The binder covered the strands and neighbouring loops along one side of small ribosomal subunit protein eS27, from a Candidatus Bathyarchaeota archaeon, and reached its short N-terminal helix. This surface mixed charged side chains, hydrophobic patches and exposed backbone.

Target sequence: MSEWNKLIPKPKSNFLRVRCRKCNNEQDIFGSPVNKVTCNVCGALLAEPSGGKAKLRDSDVQAVLE

Starting antibody Fv: VH: QVQLQESGPGLVKPSETLSLTCTVSGGSSSVRRANWGWIRQPPGKGLEWIGSIFNSGRTYYNPSLKSRVTISVDTSKNQFSLKMNSMTAADTAVYYCARIDLYTEDLSSDTMSPYFDYWGQGTLVTVSS VL: QSALTQPPSVSGAPGQRVAISCTGSSANIGATGYVHWYQQLPRTAPKLLIYGNDVRSSGVPDRFSGSQSGTSASLVITGLQPEDEADYFCQSEDVSLEALVFGTGTKVTVL

Here is the predicted structure of the unmutated complex.
């Protein structure tokens, strides 16, 4: 197994900066939400809770924070 | 809305050091809050990844270039930079800076796949005596 | 000796379908499972076209589609238009080379 995976940030942090696919708004989200996370600007569904780390929907990760 | 602009010399002599700067403008993002990369393309040829710098400050370099490449950030100027030592004619190329996003569908995944979502216009660097 | 191999060129008449393969290995596409695609119009910078195998970037028409299976990926253009004449590059990561890798590039010609 290559060490390459250790060079890419893993989502160990509870916070991420994401971009909304619908309107390009950028916002910080909690990585383990209790409720659905929506875009602050257009209301698009960005992430869903799954009992642990979230499933992403209409969002893409820009950066892993902290 | 984010804009990237490469700047630096278009002509470099063999054995000298290339120094390029990418100025990040537009939007409200600090260069420290995103991930950035450098890519080059020899005239009429394909794309080669040079290296990346992440918001953590960590750098990743193409192993074929690693011994002579340095990528750094200047937060006060909202810029990131490329230095490449010991230039040869084989290093003649268009040099691009780009922003990196990370693809995943599931945050519990062990991997995120980097891709380049915004590119600068590119700057030609010719290595000639 | 590129880690990702593409045909050097493909061509089609306006309105036709063309497909561009991106052939990798267990060290890249087979290990990560994700491929990204870029369009480079003549004398311009590359532009993100498709990411995460099949997600179209903003503003990309739905005649562009992508897929990935095993160690390979494919970009398909249906309803080919004259403005689609460009170079196309796939991109992934290669865990053996410890690098981000681009495909060899494919020139699409519209006849």
């Amino acid at each position: 197994m290559s060490e390459w995976n250790k060079l890419i940030p893993k989502p160990k942090s509870n916070f991420l900066r994401v971009r909304c696919r619908k309107c390009n708004n950028e916002q910080d989200i909690f990585g383990s939400p209790v409720n659905k996370v929506t875009c602050n600007v257009c209301g698009a569904l960005l992430a869903e809770p799954s009992g642990g780390k979230a499933k992403l929907r209409d969002s893409d990760v820009q950066a892993v924070l902290e | 809305q984010v804009q990237l602009q490469e700047s630096g010399p278009g002509l470099v002599k063999p054995s000298e050091t290339l120094s390029l700067t990418c100025t990040v403008s537009g939007g409200s993002s600090s260069v420290r809050r995103a991930n950035w990369g450098w890519i080059r393309q020899p005239p009429g040829k394909g794309l080669e990844w040079i290296g990346s710098i992440f918001n953590s400050g960590r750098t990743y370099y193409n192993p074929s270039l690693k011994s002579r490449v340095t990528i750094s950030v200047d937060t006060s100027k909202n810029q990131f930079s490329l230095k490449m030592n010991s230039m040869t004619a084989a290093d003649t190329a268009v040099y691009y800076c780009a922003r990196i996003d990370l693809y995943t569908e599931d945050l519990s995944s062990d991997t995120m796949s980097p891709y380049f979502d915004y590119w600068g216009q590119g700057t030609l660097v010719t290595v000639s005596s | 000796q590129s880690a990702l191999t593409q045909p050097p060129s493909v061509s089609g008449a306006p309105g036709q379908r063309v497909a561009i393969s991106c052939t990798g290995s267990s060290a890249n596409i087979g290990a990560t499972g994700y491929v990204h695609w870029y369009q480079q119009l003549p004398r311009t910078a590359p532009k993100l076209l498709i990411y995460g195998n099949d997600v179209r970037s903003s503003g990309v028409p739905d005649r562009f589609s992508g897929s990935q299976s095993g160690t390979s990926a494919s970009l398909v253009i249906t309803g080919l238009q004259p403005e689609d004449e460009a170079d196309y590059f796939c991109q992934s990561e290669d865990v053996s080379l410890e690098a981000l890798v681009f495909g060899t590039g494919t020139k699409v010609t519209v006849l």

Heavy- and light-chain residues carry the prefixes H: and L:, and unprefixed residues belong to the target. Numbering is sequential along each chain. All structures and binding effects were computed and would need experimental confirmation. Each design was built on, and compared with, the best one so far, called the template.

With H:S108W, the predicted association with the target deteriorated. In CDR-H3, the serine had rested against Lys53. Tryptophan also reached Pro11, Ser13, Asn14 and Gly31, hydrogen bonding to the Gly31 backbone. These added contacts did not explain the loss, and the starting design remained the template.

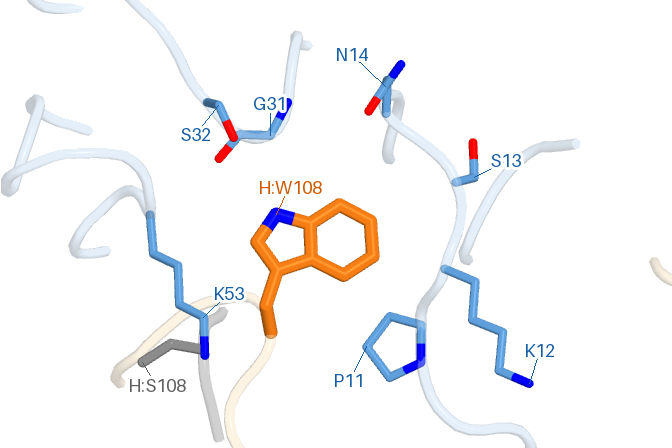
H:S108W near Pro11, Gly31 and Lys53, with the old side chain gray, the new one orange and target residues blue. Dashes in these pictures mark polar contacts in a single prediction; the text counts only contacts that most of the models share.

H:Y115F with L:E98R yielded a binder predicted to grip the target more firmly. In CDR-H3, H:Phe115 lay against Asp60, whereas the tyrosine had hydrogen bonded to Arg19. In CDR-L3, position L:98 traded packing on Trp4 for a salt bridge with Glu3. Either could have helped, and both entered the template.

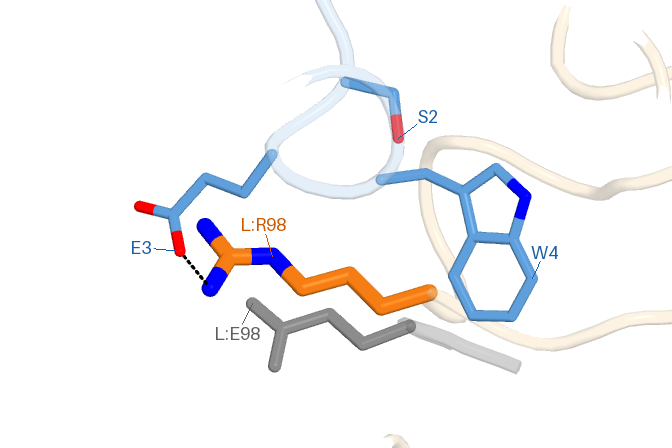
L:E98R beside Ser2, Glu3 and Trp4.

For the variant carrying H:Y103F, H:L107F and L:E93R, predicted affinity fell sharply. H:Leu107 had nestled among Leu16, Gly31, Ala54 and Leu56, with a backbone hydrogen bond to Ala54. Phenylalanine lost that bond, perhaps because the ring fitted poorly. H:Phe103 remained peripheral, and L:Arg93 bonded to the Trp4 backbone where glutamate had packed against that residue. The binder also shifted, breaking the H:Arg33 salt bridge to Asp28 and the H:Asn55 bond to Val64.

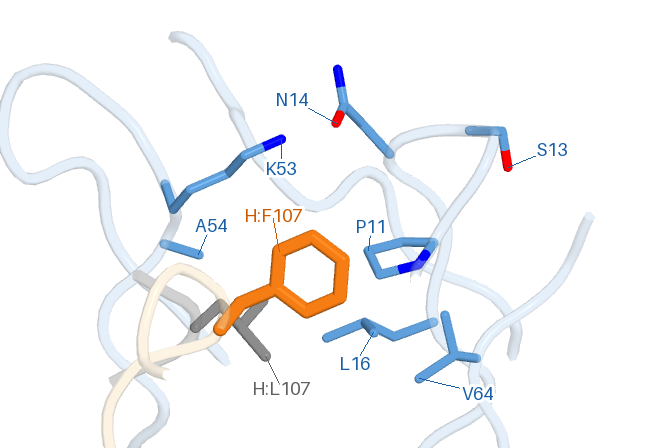
H:L107F among Leu16, Ala54 and Val64.

Following H:S28T, the modelled complex was about equally stable. The CDR-H1 serine had only grazed Arg17 and Glu26, while threonine hydrogen bonded to Glu26. A bond at this margin may have been worth little more than the bonds to water it replaced. The template was unchanged.

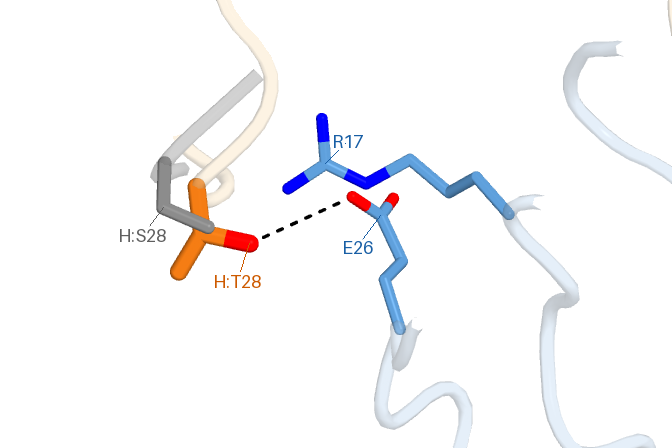
H:S28T near Arg17 and Glu26.

With H:A34S, H:E105D and H:D117K, the predicted association improved, and all three were carried forward. The hydroxyl of H:Ser34 in CDR-H1 turned a marginal contact with Gln62 into a hydrogen bond. H:Asp105 kept the backbone bond to Leu56. H:Lys117 packed against Arg19 despite their like charges, where aspartate had scarcely reached it. H:Arg33 also gained a backbone bond with Arg17. The individual contributions could not be separated.

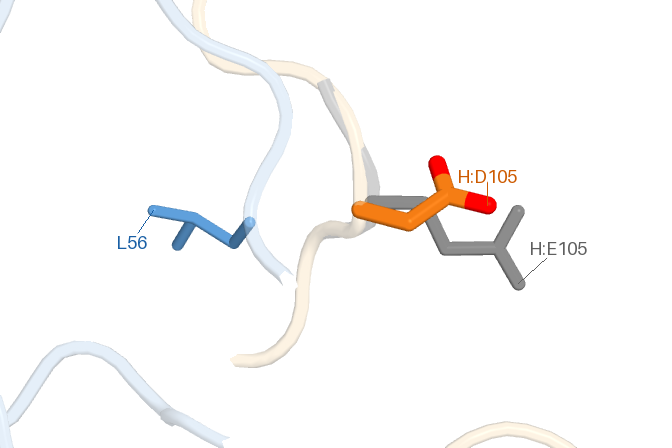
H:E105D beside Leu56.

H:D105E with H:K117A gave a binder expected to grip about as firmly as the template, and neither was kept. The Leu56 bond persisted, as suited an interaction made by backbone. Alanine gave up both the packing against Arg19 and the repulsion from it, which may have cancelled out.

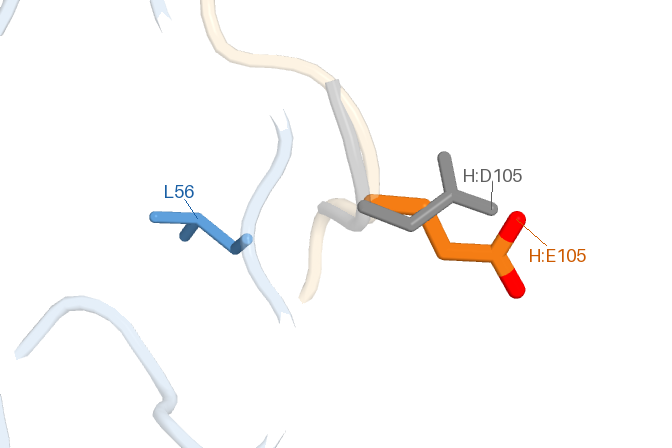
H:D105E beside Leu56.

Combining H:N55M, H:R99H and L:V55D greatly decreased predicted affinity. In the template, H:Asn55 of CDR-H2 had bonded to the Val64 backbone, H:Arg99 had paired with Glu26, and L:Val55 had leaned on Arg21. Methionine lacks asparagine's amide, and histidine is shorter than arginine and mostly neutral. However, the variant could not be placed reliably, so its contacts and the cause of the loss were uncertain.

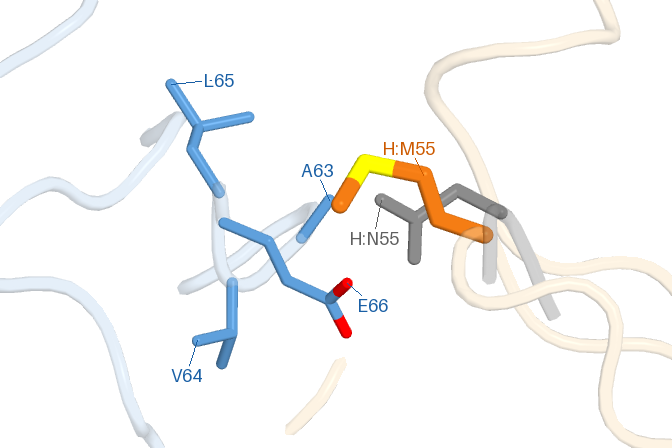
H:N55M near Ala63, Val64 and Leu65.

Following H:D101G, H:D106E and H:F115L, the complex was predicted to be less stable. Each weakened a CDR-H3 contact. Glycine removed the salt bridge to Arg19, glutamate failed to keep the one to Lys55 despite its unchanged charge, and leucine lost the ring's contact with Asp60. The bond from H:Ser34 to Gln62 also disappeared.

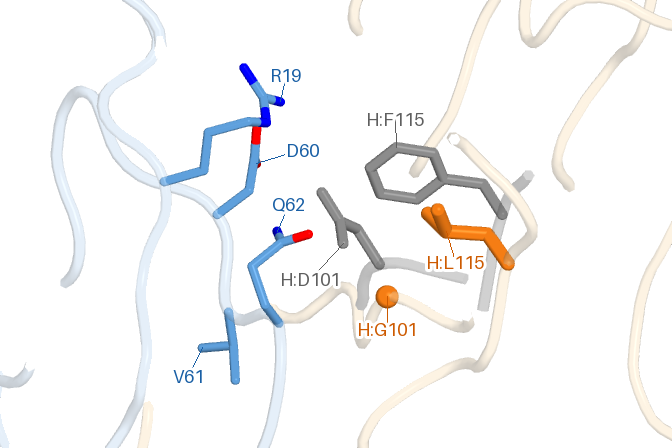
H:D101G and H:F115L near Arg19, Asp60 and Gln62.

With H:S29Y, H:R33K and L:Y51W, the computed association deteriorated severely. H:Ser29 had made no lasting contact, but H:Arg33 had lain along Arg17, and the framework residue L:Tyr51 had hydrogen bonded to Arg21 and Asp60. Tryptophan lacks that hydroxyl and needs more room. No dependable binding arrangement emerged, leaving the cause unresolved.

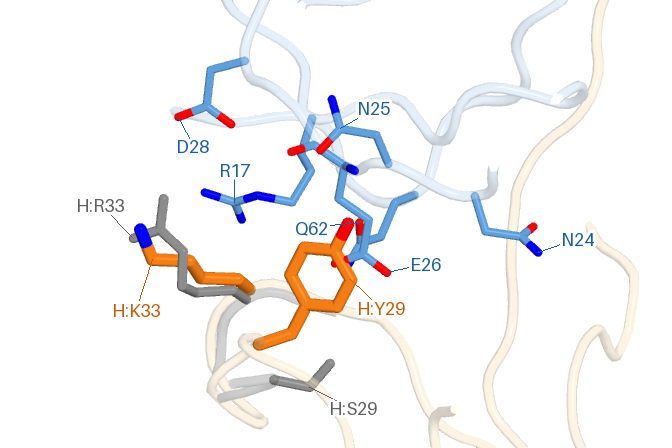
H:R33K and H:S29Y near Arg17, Glu26 and Asp28, with the variant laid onto the earlier design's pose.

H:L102V, H:L107Y and H:T111L yielded a binder predicted to grip far less firmly. H:Val102 lost the leucine's packing and backbone bond with Val61. H:Tyr107 still touched Leu16, Gly31 and Leu56 but, like phenylalanine earlier, lost the bond to Ala54. H:Leu111 gained a contact with Asn5, probably poor compensation for loosening the loop's backbone pairing.

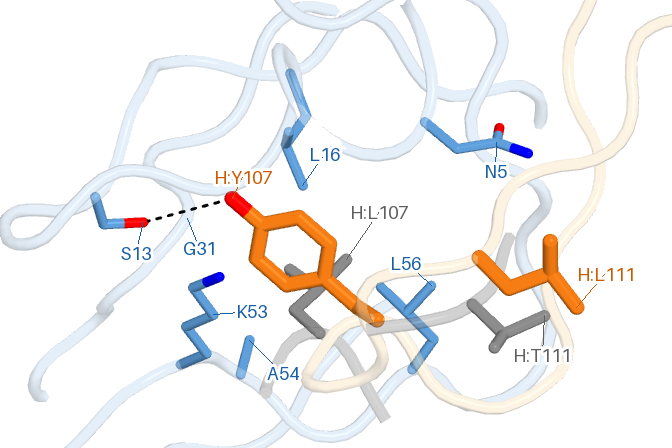
H:L107Y and H:T111L near Leu16, Ala54 and Asn5.

For the variant with H:F54H, H:R99L and L:L100V, predicted affinity roughly matched the template, which was retained. The binder shifted, H:His54 settled against Leu7, and position L:100 moved from Met1 to Trp4. H:Leu99 lost the arginine's salt bridge with Glu26 but also its repulsion from Arg19, so that bridge appeared dispensable in this combination.

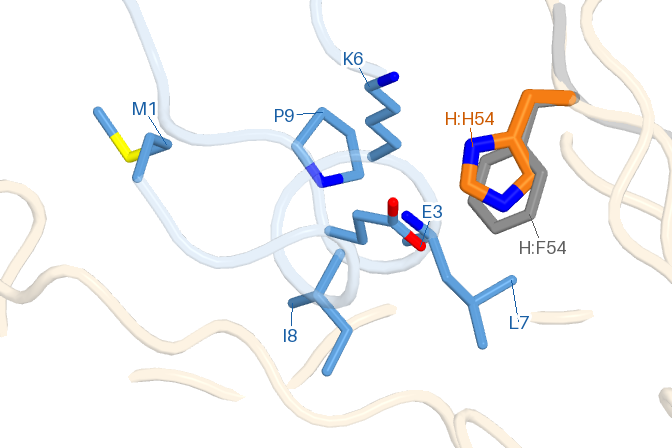
H:F54H near Glu3, Leu7 and Pro9.

Following H:S34R, H:D101G and H:D106N, the modelled complex was much less stable, and its arrangement was too uncertain to assign contacts. The substitutions removed the hydroxyl that had bonded to Gln62 and the carboxylates that had paired with Arg19 and Lys55. Losing negative charge while adding an arginine plausibly suited these basic residues badly.

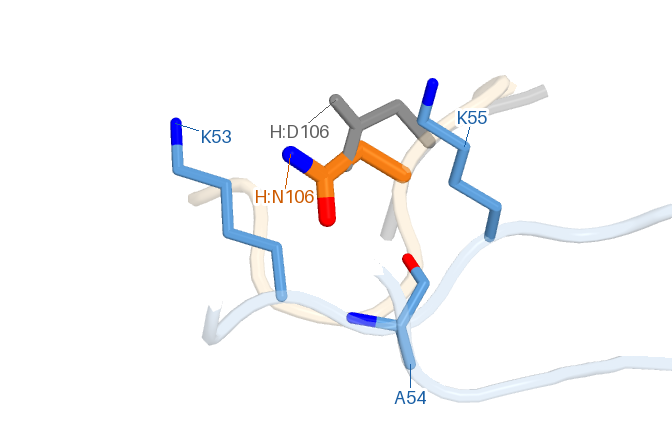
H:D106N near Lys53, Ala54 and Lys55.

With the reversion L:R98E, the predicted association held, and the template stayed as it was. The arginine no longer had a steady partner in this template. Glutamate formed a salt bridge with Lys6 but sat near the like-charged Glu3. Tolerance of either charge hinted that the earlier gain had owed more to H:Y115F.

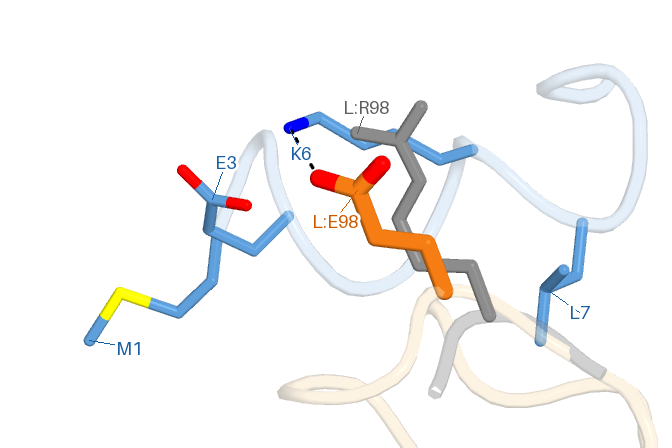
L:R98E near Glu3 and Lys6.

H:R33L, H:D106Q and H:M112I produced a binder expected to grip less firmly. H:Leu33 lost the packing and backbone bond with Arg17. Neutral H:Gln106 still lay against Lys55 but could not form the salt bridge. H:Ile112 contacted Trp4, Asn5 and Ile8, leaving the hydrophobic Val61 and Val64 patch that the flexible methionine had covered. Any of these could have contributed.

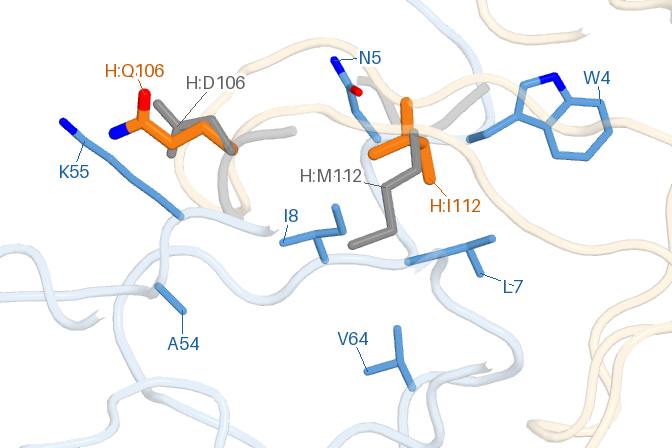
H:M112I and H:D106Q near Trp4, Val64 and Lys55.

Pairing H:S29R with H:F115L decreased predicted affinity steeply. The arginine reached Asp28 to form a salt bridge where serine had made no lasting contact, but H:Leu115 again lost touch with Asp60. The links from H:Asp101 to Arg19 and from H:Ser34 to Gln62 also broke, suggesting that the new edge contact was outweighed by disruption at the centre.

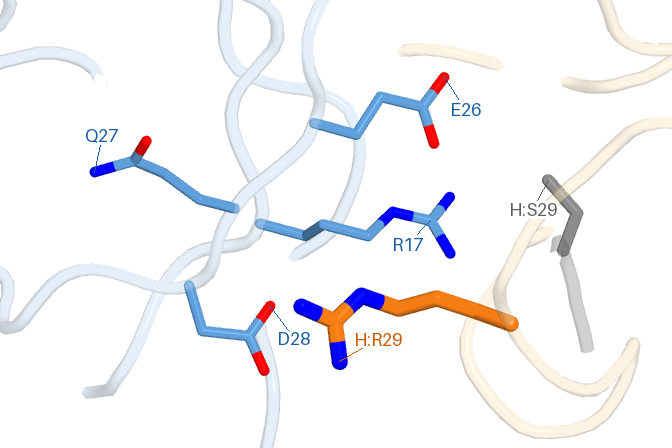
H:S29R near Arg17, Glu26 and Asp28, with the old binder laid onto the new pose.

Following H:K117L, the complex was predicted to be more stable, and this became the template. Leucine kept the packing against Arg19 without placing a positive charge beside it, and H:Asp101 gained contact with Val61. Arginine's long stem offers a nonpolar surface, which probably favored leucine here: aspartate and alanine had made little or no contact, and lysine had brought repulsion.

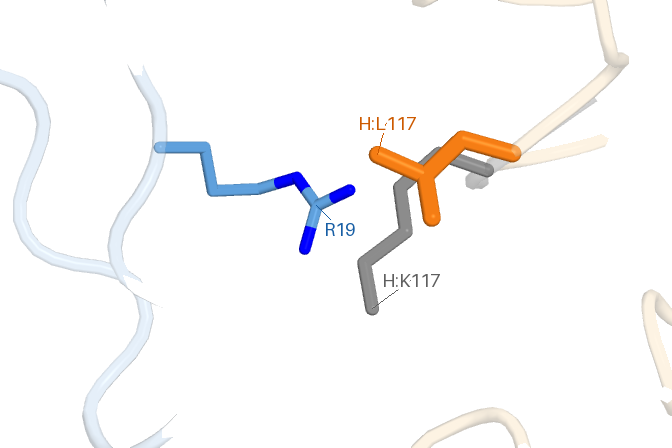
H:K117L beside Arg19.

With H:D101I and H:D105L, the predicted association deteriorated greatly. H:Leu105 preserved the backbone bond to Leu56. H:Ile101 exchanged the Arg19 salt bridge for packing against the polar Asp60 and Gln62, and H:Phe115 lost contact with Asp60. Position H:101 was therefore the likelier cause, though it was not tested alone.

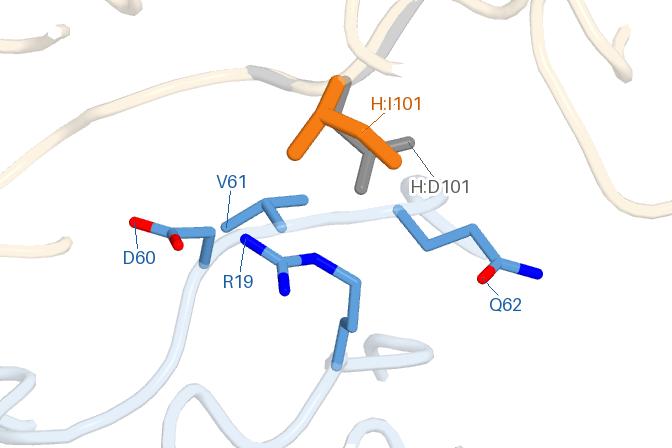
H:D101I among Arg19, Asp60 and Gln62.

H:R58S, H:Y60N and H:D110S yielded a binder predicted to grip about as firmly, and they were not adopted. H:Arg58 and H:Asp110 had made little or no contact, and the serines made none that lasted. In CDR-H2, H:Asn60 gave up the tyrosine's packing on Trp4, suggesting that this contact contributed little.

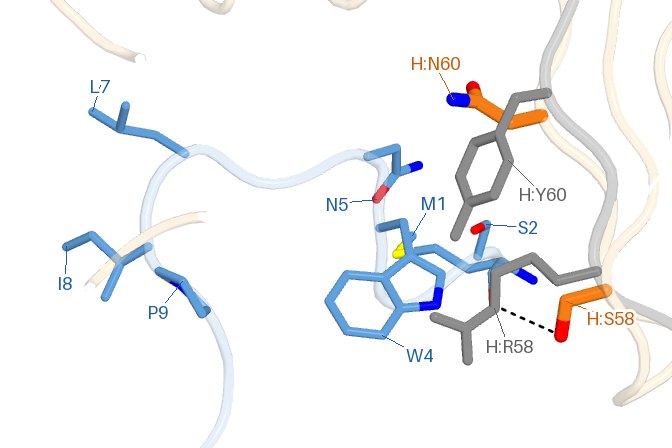
H:Y60N and H:R58S near Trp4, Asn5 and Leu7.

The best design overall was the template established by H:K117L. It differed from the start by H:A34S, H:E105D, H:Y115F, H:D117L and L:E98R, and was predicted to bind far better, with a confidently modelled interface.

Final sequence: VH: QVQLQESGPGLVKPSETLSLTCTVSGGSSSVRRSNWGWIRQPPGKGLEWIGSIFNSGRTYYNPSLKSRVTISVDTSKNQFSLKMNSMTAADTAVYYCARIDLYTDDLSSDTMSPFFLYWGQGTLVTVSS VL: QSALTQPPSVSGAPGQRVAISCTGSSANIGATGYVHWYQQLPRTAPKLLIYGNDVRSSGVPDRFSGSQSGTSASLVITGLQPEDEADYFCQSEDVSLRALVFGTGTKVTVL

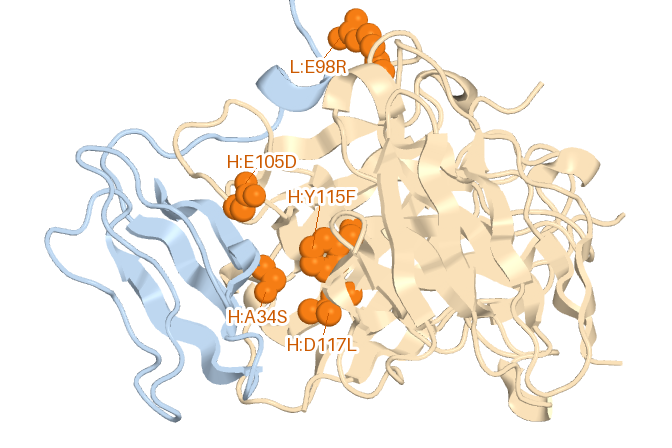
The final complex, with the target pale blue, the binder pale orange and side chains that differ from the start as orange spheres.

The predictions favored a binder whose CDR-H3 paired with the target backbone at Ala54, Leu56 and Val61. Leucines at H:102 and H:107 and methionine at H:112 covered the adjoining hydrophobic patches. Aspartates at H:101 and H:106 met Arg19 and Lys55, phenylalanine at H:115 lay against Asp60, and leucine at H:117 packed against Arg19. Around this loop, the favored designs kept H:Arg33 along Arg17, small polar H:Ser34 and H:Asn35 at Gln62, H:Asn55 at the Val64 backbone, and L:Tyr51 at Arg21 and Asp60. Most of these preferences were inferred from combined substitutions, and only that at H:117 was isolated as a gain.

The predictions disfavored tryptophan at H:108 and a positive charge at H:117, along with combinations that put an aromatic ring at H:107, leucine at H:115, or anything tried in place of either aspartate. Contacts with the N-terminal helix were comparatively tolerant of change, and extra contacts at the rim did not make up for losses at the centre.